Fitting a minibinder to an arginine-rich helical surface

The site considered here, on an HTH marR-type domain-containing protein from Actinomycetota, poses a problem of mixed chemistry. Long, positively charged arginines lie among small threonines and alanines, next to a tryptophan and a loop histidine. A binder that covers such a surface displaces water from charged and nonpolar groups together, and has to offer each something suitable in return.

The target sequence is: MTSDPRPAAEAAAQLMTAMTRLRARLRTESAPDDRQWAWSQLTTLSRIVKEGPATASELAQAEHVRRQSMAETLVALRTAGLVSTTKDPSDGRKTLIHATSEGRALIETIPAARVAWLGGAIEAQLRADECETLLKAAAIMNRIADIDI

The starting design, a helical minibinder of 94 residues, is: SKKMTKAESAEEFTKGMAVLDRAEDKMEAQAKKVAKGEKVISWEALFKLLVKKVKAAGLSPENTAYGIQQTPVLIEFYQEKAKKLKKKLEAAAQ

In silico complex, binder last:
């Protein structure tokens, strides 16, 4: 059986563009209007919440930013009460950054806000048959994500 | 022609996403300034700057090409966001 690679290549290109645009939109639906967090601040906080306490150097390395940029991010998060610090008991020169309860709550809220926005957009813009098509597309995308090639 | 390990592939993906996230932060900041009527560089100048940063990011050739390919998609998205935000701010001022 021969197959034409052009439909697959077209589907891949269109899917990648759509995902890029939707991701950009979901980035902007992360926090209340009067305090809008930069994405780098949210990814840093999320990492601390999910992976536990870390030093600024470890966070800078993990987020692929310069140490000074991470220091600025951590000042913003600490000033907002979303992280706190302790000294590492094994090395007093090291400072460990912890998420606060407010920081954990913020990170737990963002996925819900995005799901709520997306659900509202689907409800407002899509017919029932389009919503069903989208559910099938999501299942296909999950299958693609699991392919071992 | 040497395949990356799973760890190397995951690190390459994370690095690529960080590059695009930083680019989007700059585009979003510009969109907010444009919406408020603040003076900024042109969207064309920002596009050229961000393409240069993607090229310099140390990504694989494939991921560099992908990042360059997606930069105009993102620029267009944030240009439209700026227009919508400007209309929203003008409506709120009345």
């Amino acid at each position: 059986m021969t197959s034409d690679p052009r439909p697959a290549a077209e589907a891949a290109a269109q899917l990648m563009t759509a995902m890029t645009r939707l991701r950009a939109r979901l980035r902007t639906e992360s926090a209340p209007d009067d305090r809008q967090w930069a994405w780098s601040q949210l990814t840093t906080l999320s990492r601390i919440v999910k992976e536990g306490p870390a030093t600024a150097s470890e966070l800078a390395q993990a987020e692929h930013v310069r140490r000074q940029s991470m220091a600025e991010t951590l000042v913003a998060l600490r000033t907002a009460g979303l992280v706190s610090t302790t000294k590492d008991p094994s090395d007093g020169r090291k400072t460990l950054i912890h998420a606060t309860s407010e920081g954990r709550a913020l990170i737990e809220t963002i996925p819900a806000a995005r799901v709520a926005w997306l659900g509202g957009a689907i409800e407002a813009q899509l017919r029932a048959d389009e919503c069903e098509t989208l559910l099938k597309a999501a299942a296909i995308m999950n299958r693609i994500a699991d392919i071992d090639i | 022609s040497k395949k990356m390990t799973k760890a190397e592939s995951a690190e390459e993906f994370t690095k690529g996403m960080a590059v695009l996230d930083r680019a989007e932060d700059k585009m979003e900041a510009q969109a907010k300034k444009v919406a408020k009527g603040e003076k900024v560089i042109s969207w064309e100048a920002l596009f050229k700057l961000l393409v240069k940063k993607v090229k310099a990011a140390g990504l694989s050739p494939e991921n560099t090409a992908y990042g360059i390919q997606q930069t105009p998609v993102l620029i267009e998205f944030y240009q439209e966001k700026a227009k919508k935000l400007k209309k929203k701010l003008e409506a709120a001022a009345q």

All structures and binding changes described here are computed predictions, unconfirmed by measurement. At the start, binder helix 1 faces target Arg23, Arg27, Trp39 and the loop carrying His64, while binder helix 3 lies along the target helix from Met16 to Thr28. Each round makes one or more swaps in the current lead, the best binder so far.

Round 1 is Thr14→His/Glu24→Leu/Gln70→Thr/Lys81→Gln. Judged against the starting design, this variant's predicted hold on the target is far looser. No reliable bound structure emerges, so only the old contacts can guide us. Binder Glu24 forms salt bridges with target Arg23 and Arg27, which leucine cannot do, and binder Gln70 makes a hydrogen bond to target Thr20 that a shorter threonine may not reach. Either loss could matter, but the four swaps cannot be separated.

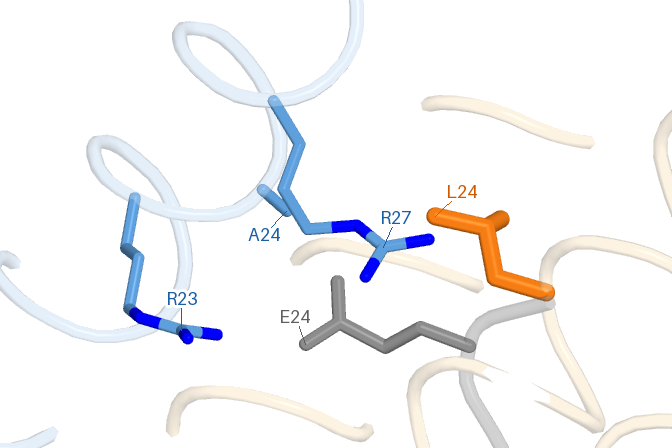
Glu24→Leu, laid onto the earlier pose near target Arg23, Ala24 and Arg27, with the old side chain gray, the new one orange and target residues blue. Dashes in these pictures mark polar contacts in a single prediction; the text counts only contacts that most of the models share.

Round 2 tries Glu28→Asp, and computed binding is about the same. Aspartate keeps the charge but is one methylene shorter, and this helix 1 residue exchanges its salt bridge with target Arg27 for a glancing contact with target Gln36. That bridge seems dispensable in this setting. The starting design remains the current lead.

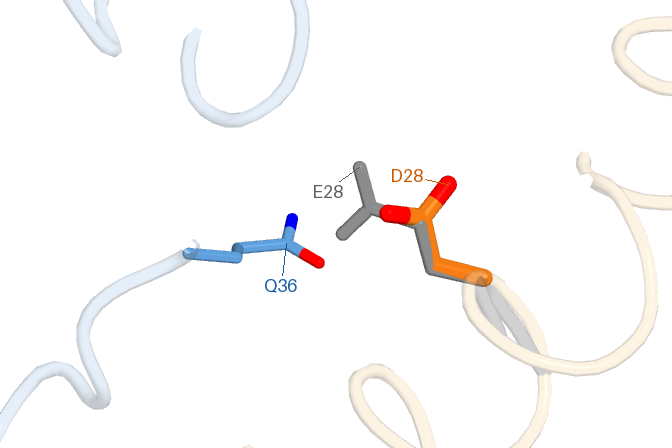
Glu28→Asp near target Gln36, with the old binder laid onto the new pose.

Round 3 brings Asp21→Pro/Arg22→Ala/Asp25→Gly/Phe77→Trp. Predicted affinity worsens greatly, and the binder cannot be placed with confidence. The swaps remove helix 1 acids that pair with target Arg23 and Arg27, along with a hydrogen bond to the backbone of target His64, and enlarge the ring resting on target Ala24. Proline and glycine also tend to destabilize helices, so the damage may extend to the binder's fold.

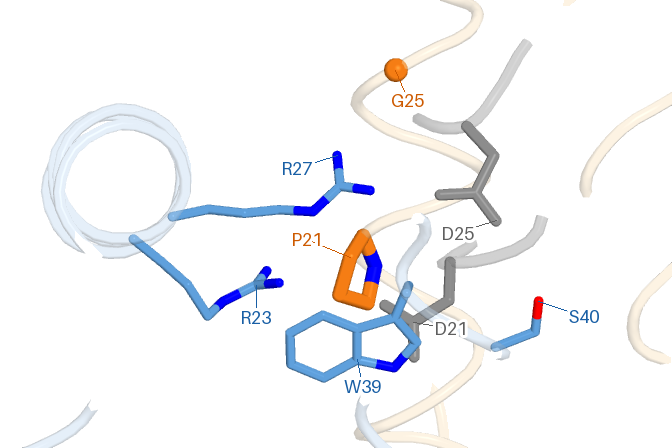
Asp21→Pro/Asp25→Gly with target Arg23, Arg27, Trp39 and Ser40.

Once Thr14→Lys/Glu44→Lys/Leu49→Lys/Lys53→Glu is introduced in round 4, the modelled interaction persists essentially unaltered. Three swaps sit on binder helix 2 and have no lasting contact with the target before or after, while position 14 only grazes target His64 with either side chain. Such remoteness probably explains why the changes of charge are tolerated. None is carried forward.

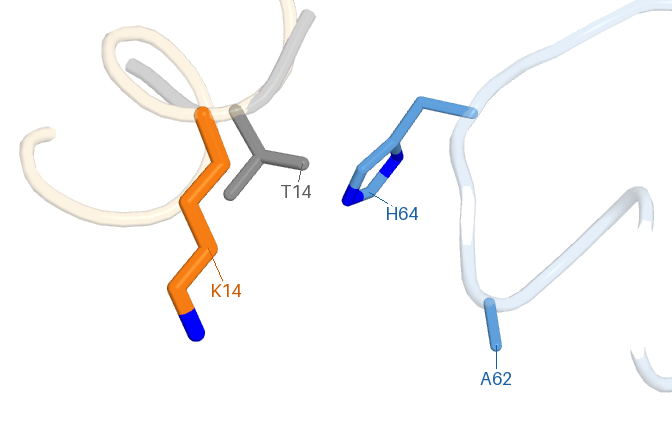
Thr14→Lys with target Ala62 and His64.

What Lys81→Asp does to predicted binding in round 5 is improve it. The lysine on binder helix 3 rests against target Thr28, whereas the aspartate forms a salt bridge with Arg35 in a target loop. Binder Lys32 also gains a hydrogen bond to the backbone of that arginine, and binder Asp25 meets target Trp39. An acid plausibly suits this positive neighborhood better than a base. This variant becomes the current lead.

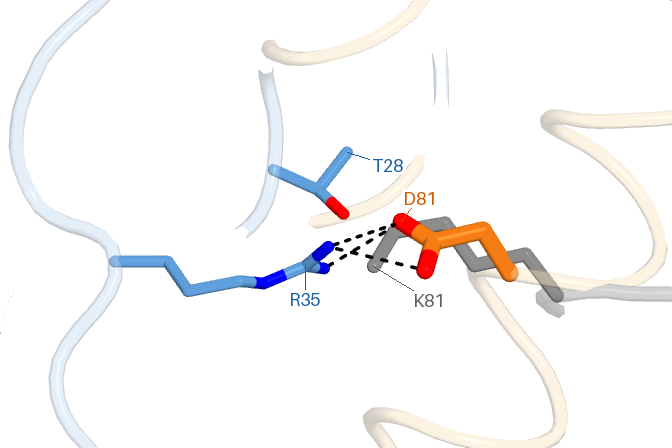
Lys81→Asp with target Thr28 and Arg35.

With Leu85→Ala in round 6, predicted affinity falls. The leucine, on helix 3, only brushes target Arg35, and alanine makes no persistent contact. So small a difference in contacts does not readily explain the result. The leucine stays.

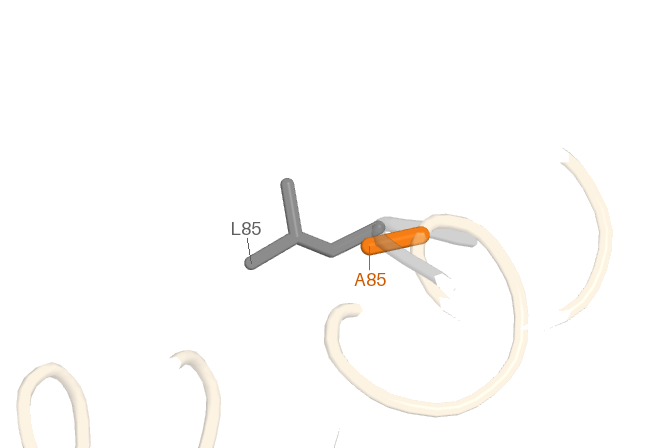
Leu85→Ala, with the old binder laid onto the new pose and no target residue near enough to draw.

Round 7 is Tyr66→Phe/Lys84→Arg. Against the current lead, the variant's predicted hold is firmer. Either ring at binder position 66 lies against target Met16. Arginine at binder position 84 remains near the like charge of target Arg25, but now makes direct contact with it. Arginines can associate through their flat guanidinium groups, which may offset some repulsion. Binder Lys88 also gains a salt bridge with target Asp34. Neither swap can be credited alone, and both enter the current lead.

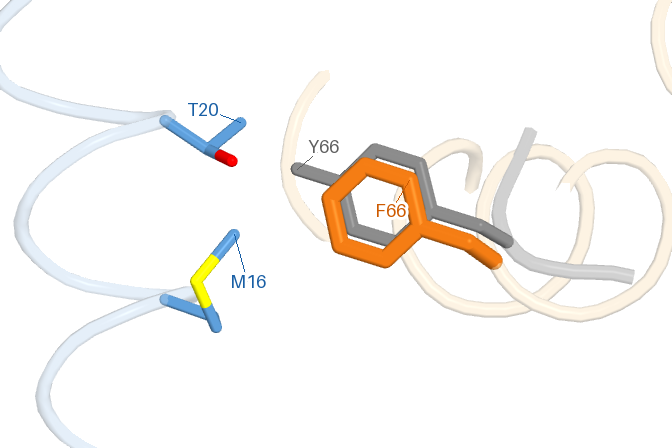
Tyr66→Phe with target Met16 and Thr20.

For Leu74→Phe, in round 8, computed binding is much weaker. The leucine on helix 3 sits against target Thr20, and with phenylalanine no dependable bound arrangement is found. A likely reading is that the larger, rigid ring does not fit where the two helices meet. The swap is dropped.

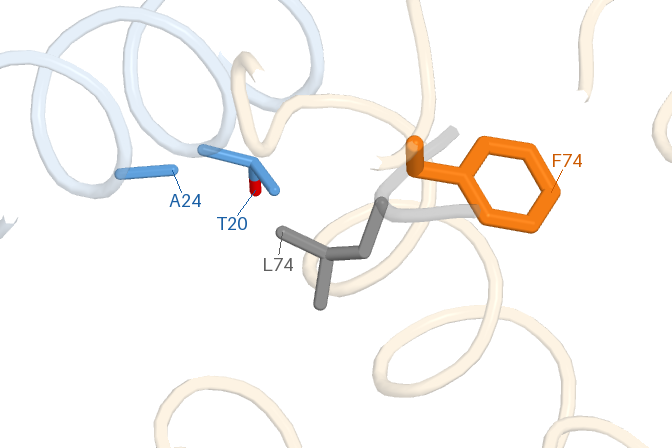
Leu74→Phe, laid onto the earlier pose near target Thr20 and Ala24.

Round 9 brings Glu11→Arg/Lys15→Arg/Phe66→Tyr/Leu74→Val. Predicted affinity worsens sharply, and the binder shifts on the target. Position 11 loses its faint contact with target His64, while positions 15 and 66 keep their partners. Valine at 74 scarcely reaches target Thr20. Together with round 8, this suggests that leucine is about the size the spot accepts, though the other swaps may share the blame. The current lead stands.

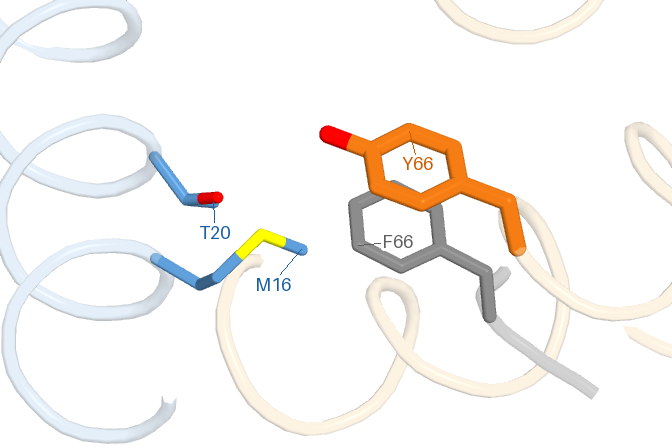
Phe66→Tyr with target Met16 and Thr20.

Once Arg22→His/Glu28→Gln is introduced in round 10, the modelled interaction weakens. Histidine still touches target Val65 but lacks the arginine's hydrogen bond to the backbone of target His64. In the current lead, binder Glu28 pairs with both target Arg27 and Arg35, and neutral glutamine gives up those bridges. Binder Asp81 loses its bridge to target Arg35 as well. The thinner polar network probably accounts for the decline, and neither swap is kept.

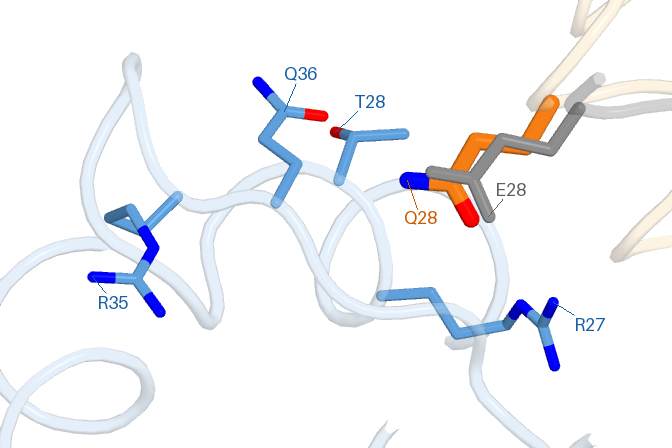
Glu28→Gln with target Arg27, Thr28, Arg35 and Gln36.

In round 11, the effect of Thr14→Ser/Ala18→Lys/Phe66→Tyr/Val73→Ile on predicted binding is to improve it. Where alanine touches only target His64, binder Lys18 also reaches target Glu63 and forms a salt bridge, despite the nearby positive charge of target Arg47. Binder Arg22 adds a hydrogen bond to the backbone of that glutamate. Isoleucine at 73 keeps valine's contacts with target Thr17 and Arg21 and extends to Thr20. Positions 14 and 66 touch what they did before, and binder Asp21 loses its bridge to target Arg27. The added reach at 18 and 73 is the likeliest benefit, although no swap is isolated. All four join the current lead.

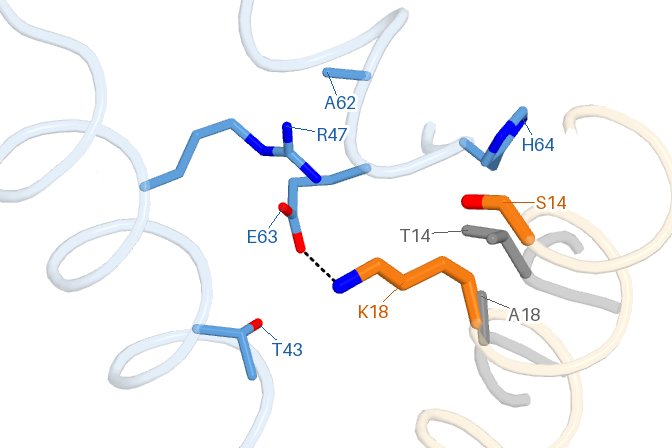
Ala18→Lys/Thr14→Ser with target Arg47, Glu63 and His64.

With Glu28→Asp in round 12, predicted affinity rises. The shorter acid releases target Arg27, keeps its bridge to target Arg35 and settles against target Trp39. Its neighbors rearrange: binder Asp21 regains target Arg27 as binder Asp25 lets it go, and binder Glu24 also meets the tryptophan. The same swap makes little difference in round 2, when target Arg35 is not yet engaged, so its value appears to depend on the surrounding network. This variant becomes the current lead.

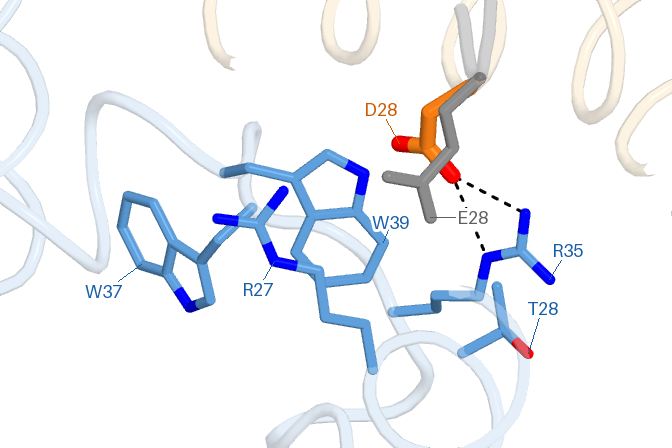
Glu28→Asp with target Arg27, Arg35 and Trp39.

Round 13 is Lys18→Ala/Gln30→His/Ile73→Val/Asp81→Glu. Judged against the current lead, the predicted hold is far looser. Alanine forfeits the bridge to target Glu63, valine withdraws from target Thr20, and binder Glu24, Asp28 and Tyr78 lose their contacts with target Trp39. Glutamate at 81 still pairs with target Arg35, and position 30 stays off the interface. This fits the reading of round 11 without proving it, and the variant is set aside.

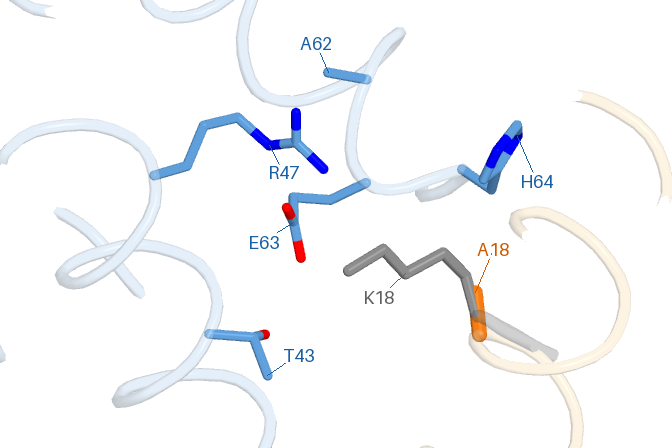
Lys18→Ala with target Arg47, Glu63 and His64.

For Asp25→Glu, in round 14, computed binding is much weaker. In the current lead this helix 1 aspartate nestles against target Ala38, Trp39 and Ser40, hydrogen bonding to the backbone of the latter two. Glutamate keeps the bond to the serine side chain but loses those to the backbone, and binder Asp28 and Tyr78 part from target Trp39. Backbone groups have little freedom to follow a displaced carboxylate, which may be why one extra methylene costs so much. Aspartate is retained.

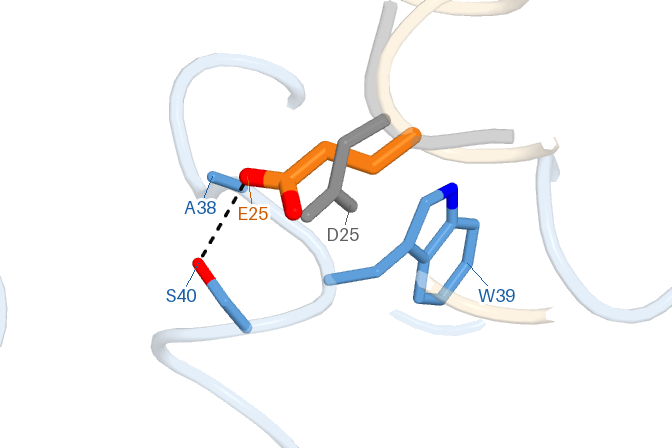
Asp25→Glu with target Ala38, Trp39 and Ser40.

Round 15 brings Phe77→Glu. Predicted affinity worsens greatly. The ring on helix 3 covers target Ala24, Arg25 and Thr28. Glutamate keeps only the alanine among these and turns to form a salt bridge with target Arg21, while binder Glu24 and Asp28 lose touch with target Trp39. Even on this positive surface, a new ion pair apparently cannot repay the loss of a well-seated ring. Phenylalanine stays.

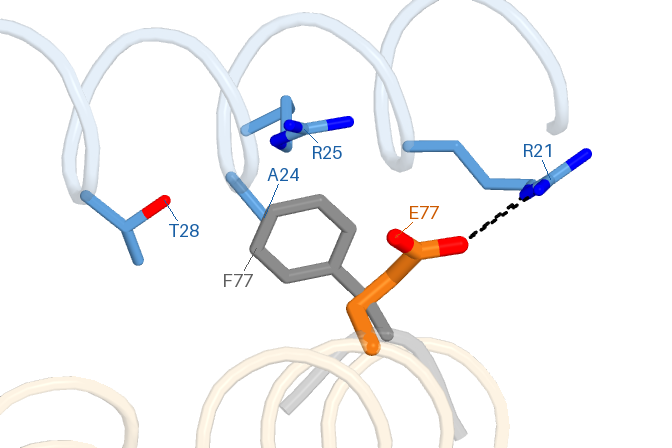
Phe77→Glu with target Arg21, Ala24, Arg25 and Thr28.

Once Arg22→Phe/Glu24→Ile/Asp25→Asn/Phe77→Gln is introduced in round 16, the modelled interaction weakens severely, leaving no trustworthy bound structure. The swaps remove the arginine that bonds to the backbone of target Glu63 and His64, an acid bridging target Arg23 and Arg27, the charge beside target Ser40, and the ring over target Ala24. Several losses probably add together, and the variant is not kept.

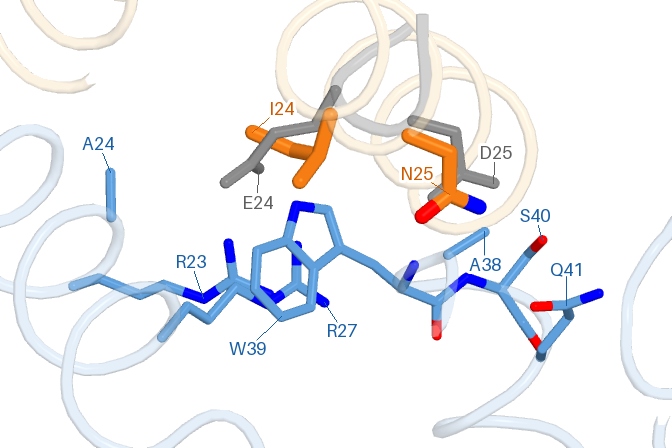
Glu24→Ile/Asp25→Asn, laid onto the earlier pose near target Arg23, Arg27, Trp39 and Ser40.

The best design of the series is that of round 12, with a confidently modelled interface and far better predicted binding than the start. It carries Thr14→Ser/Ala18→Lys/Glu28→Asp/Val73→Ile/Lys81→Asp/Lys84→Arg, position 66 having returned to tyrosine.

Its sequence is: SKKMTKAESAEEFSKGMKVLDRAEDKMDAQAKKVAKGEKVISWEALFKLLVKKVKAAGLSPENTAYGIQQTPILIEFYQEDAKRLKKKLEAAAQ

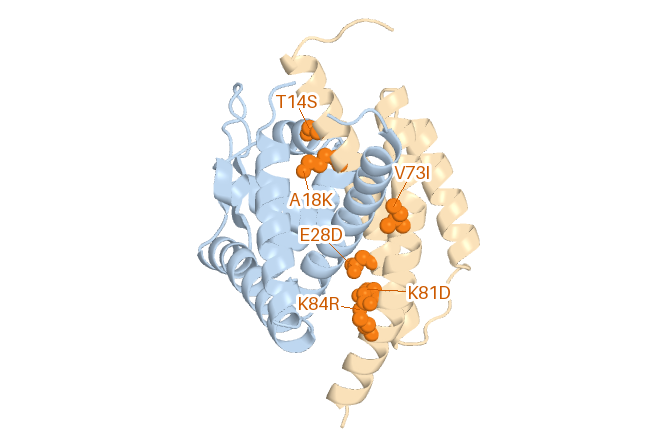
The whole final complex, with the target pale blue, the binder pale orange and side chains that differ from the start as orange spheres.

Against this target, the predictions favor acids of well-matched length. Binder Asp21 and Glu24 pair with target Arg23 and Arg27, binder Asp28 and Asp81 share target Arg35, and binder Asp25 meets the backbone of target Trp39 and Ser40. Toward target Glu63 and His64, the favored side chains are long and basic, as in binder Lys18 and Arg22, though that evidence comes from combined swaps.

On binder helix 3, the predictions favor a fitted nonpolar face: Leu74 and probably Ile73 around target Thr20, Phe77 over target Ala24, and Leu85 at the edge. Either tyrosine or phenylalanine at binder position 66 appears able to cover target Met16. The predictions disfavor lengthening the binder's acid at 25, putting a ring at 74, trading the ring at 77 for an acid, trimming 85 to alanine, and stripping several polar contacts from helix 1 at once.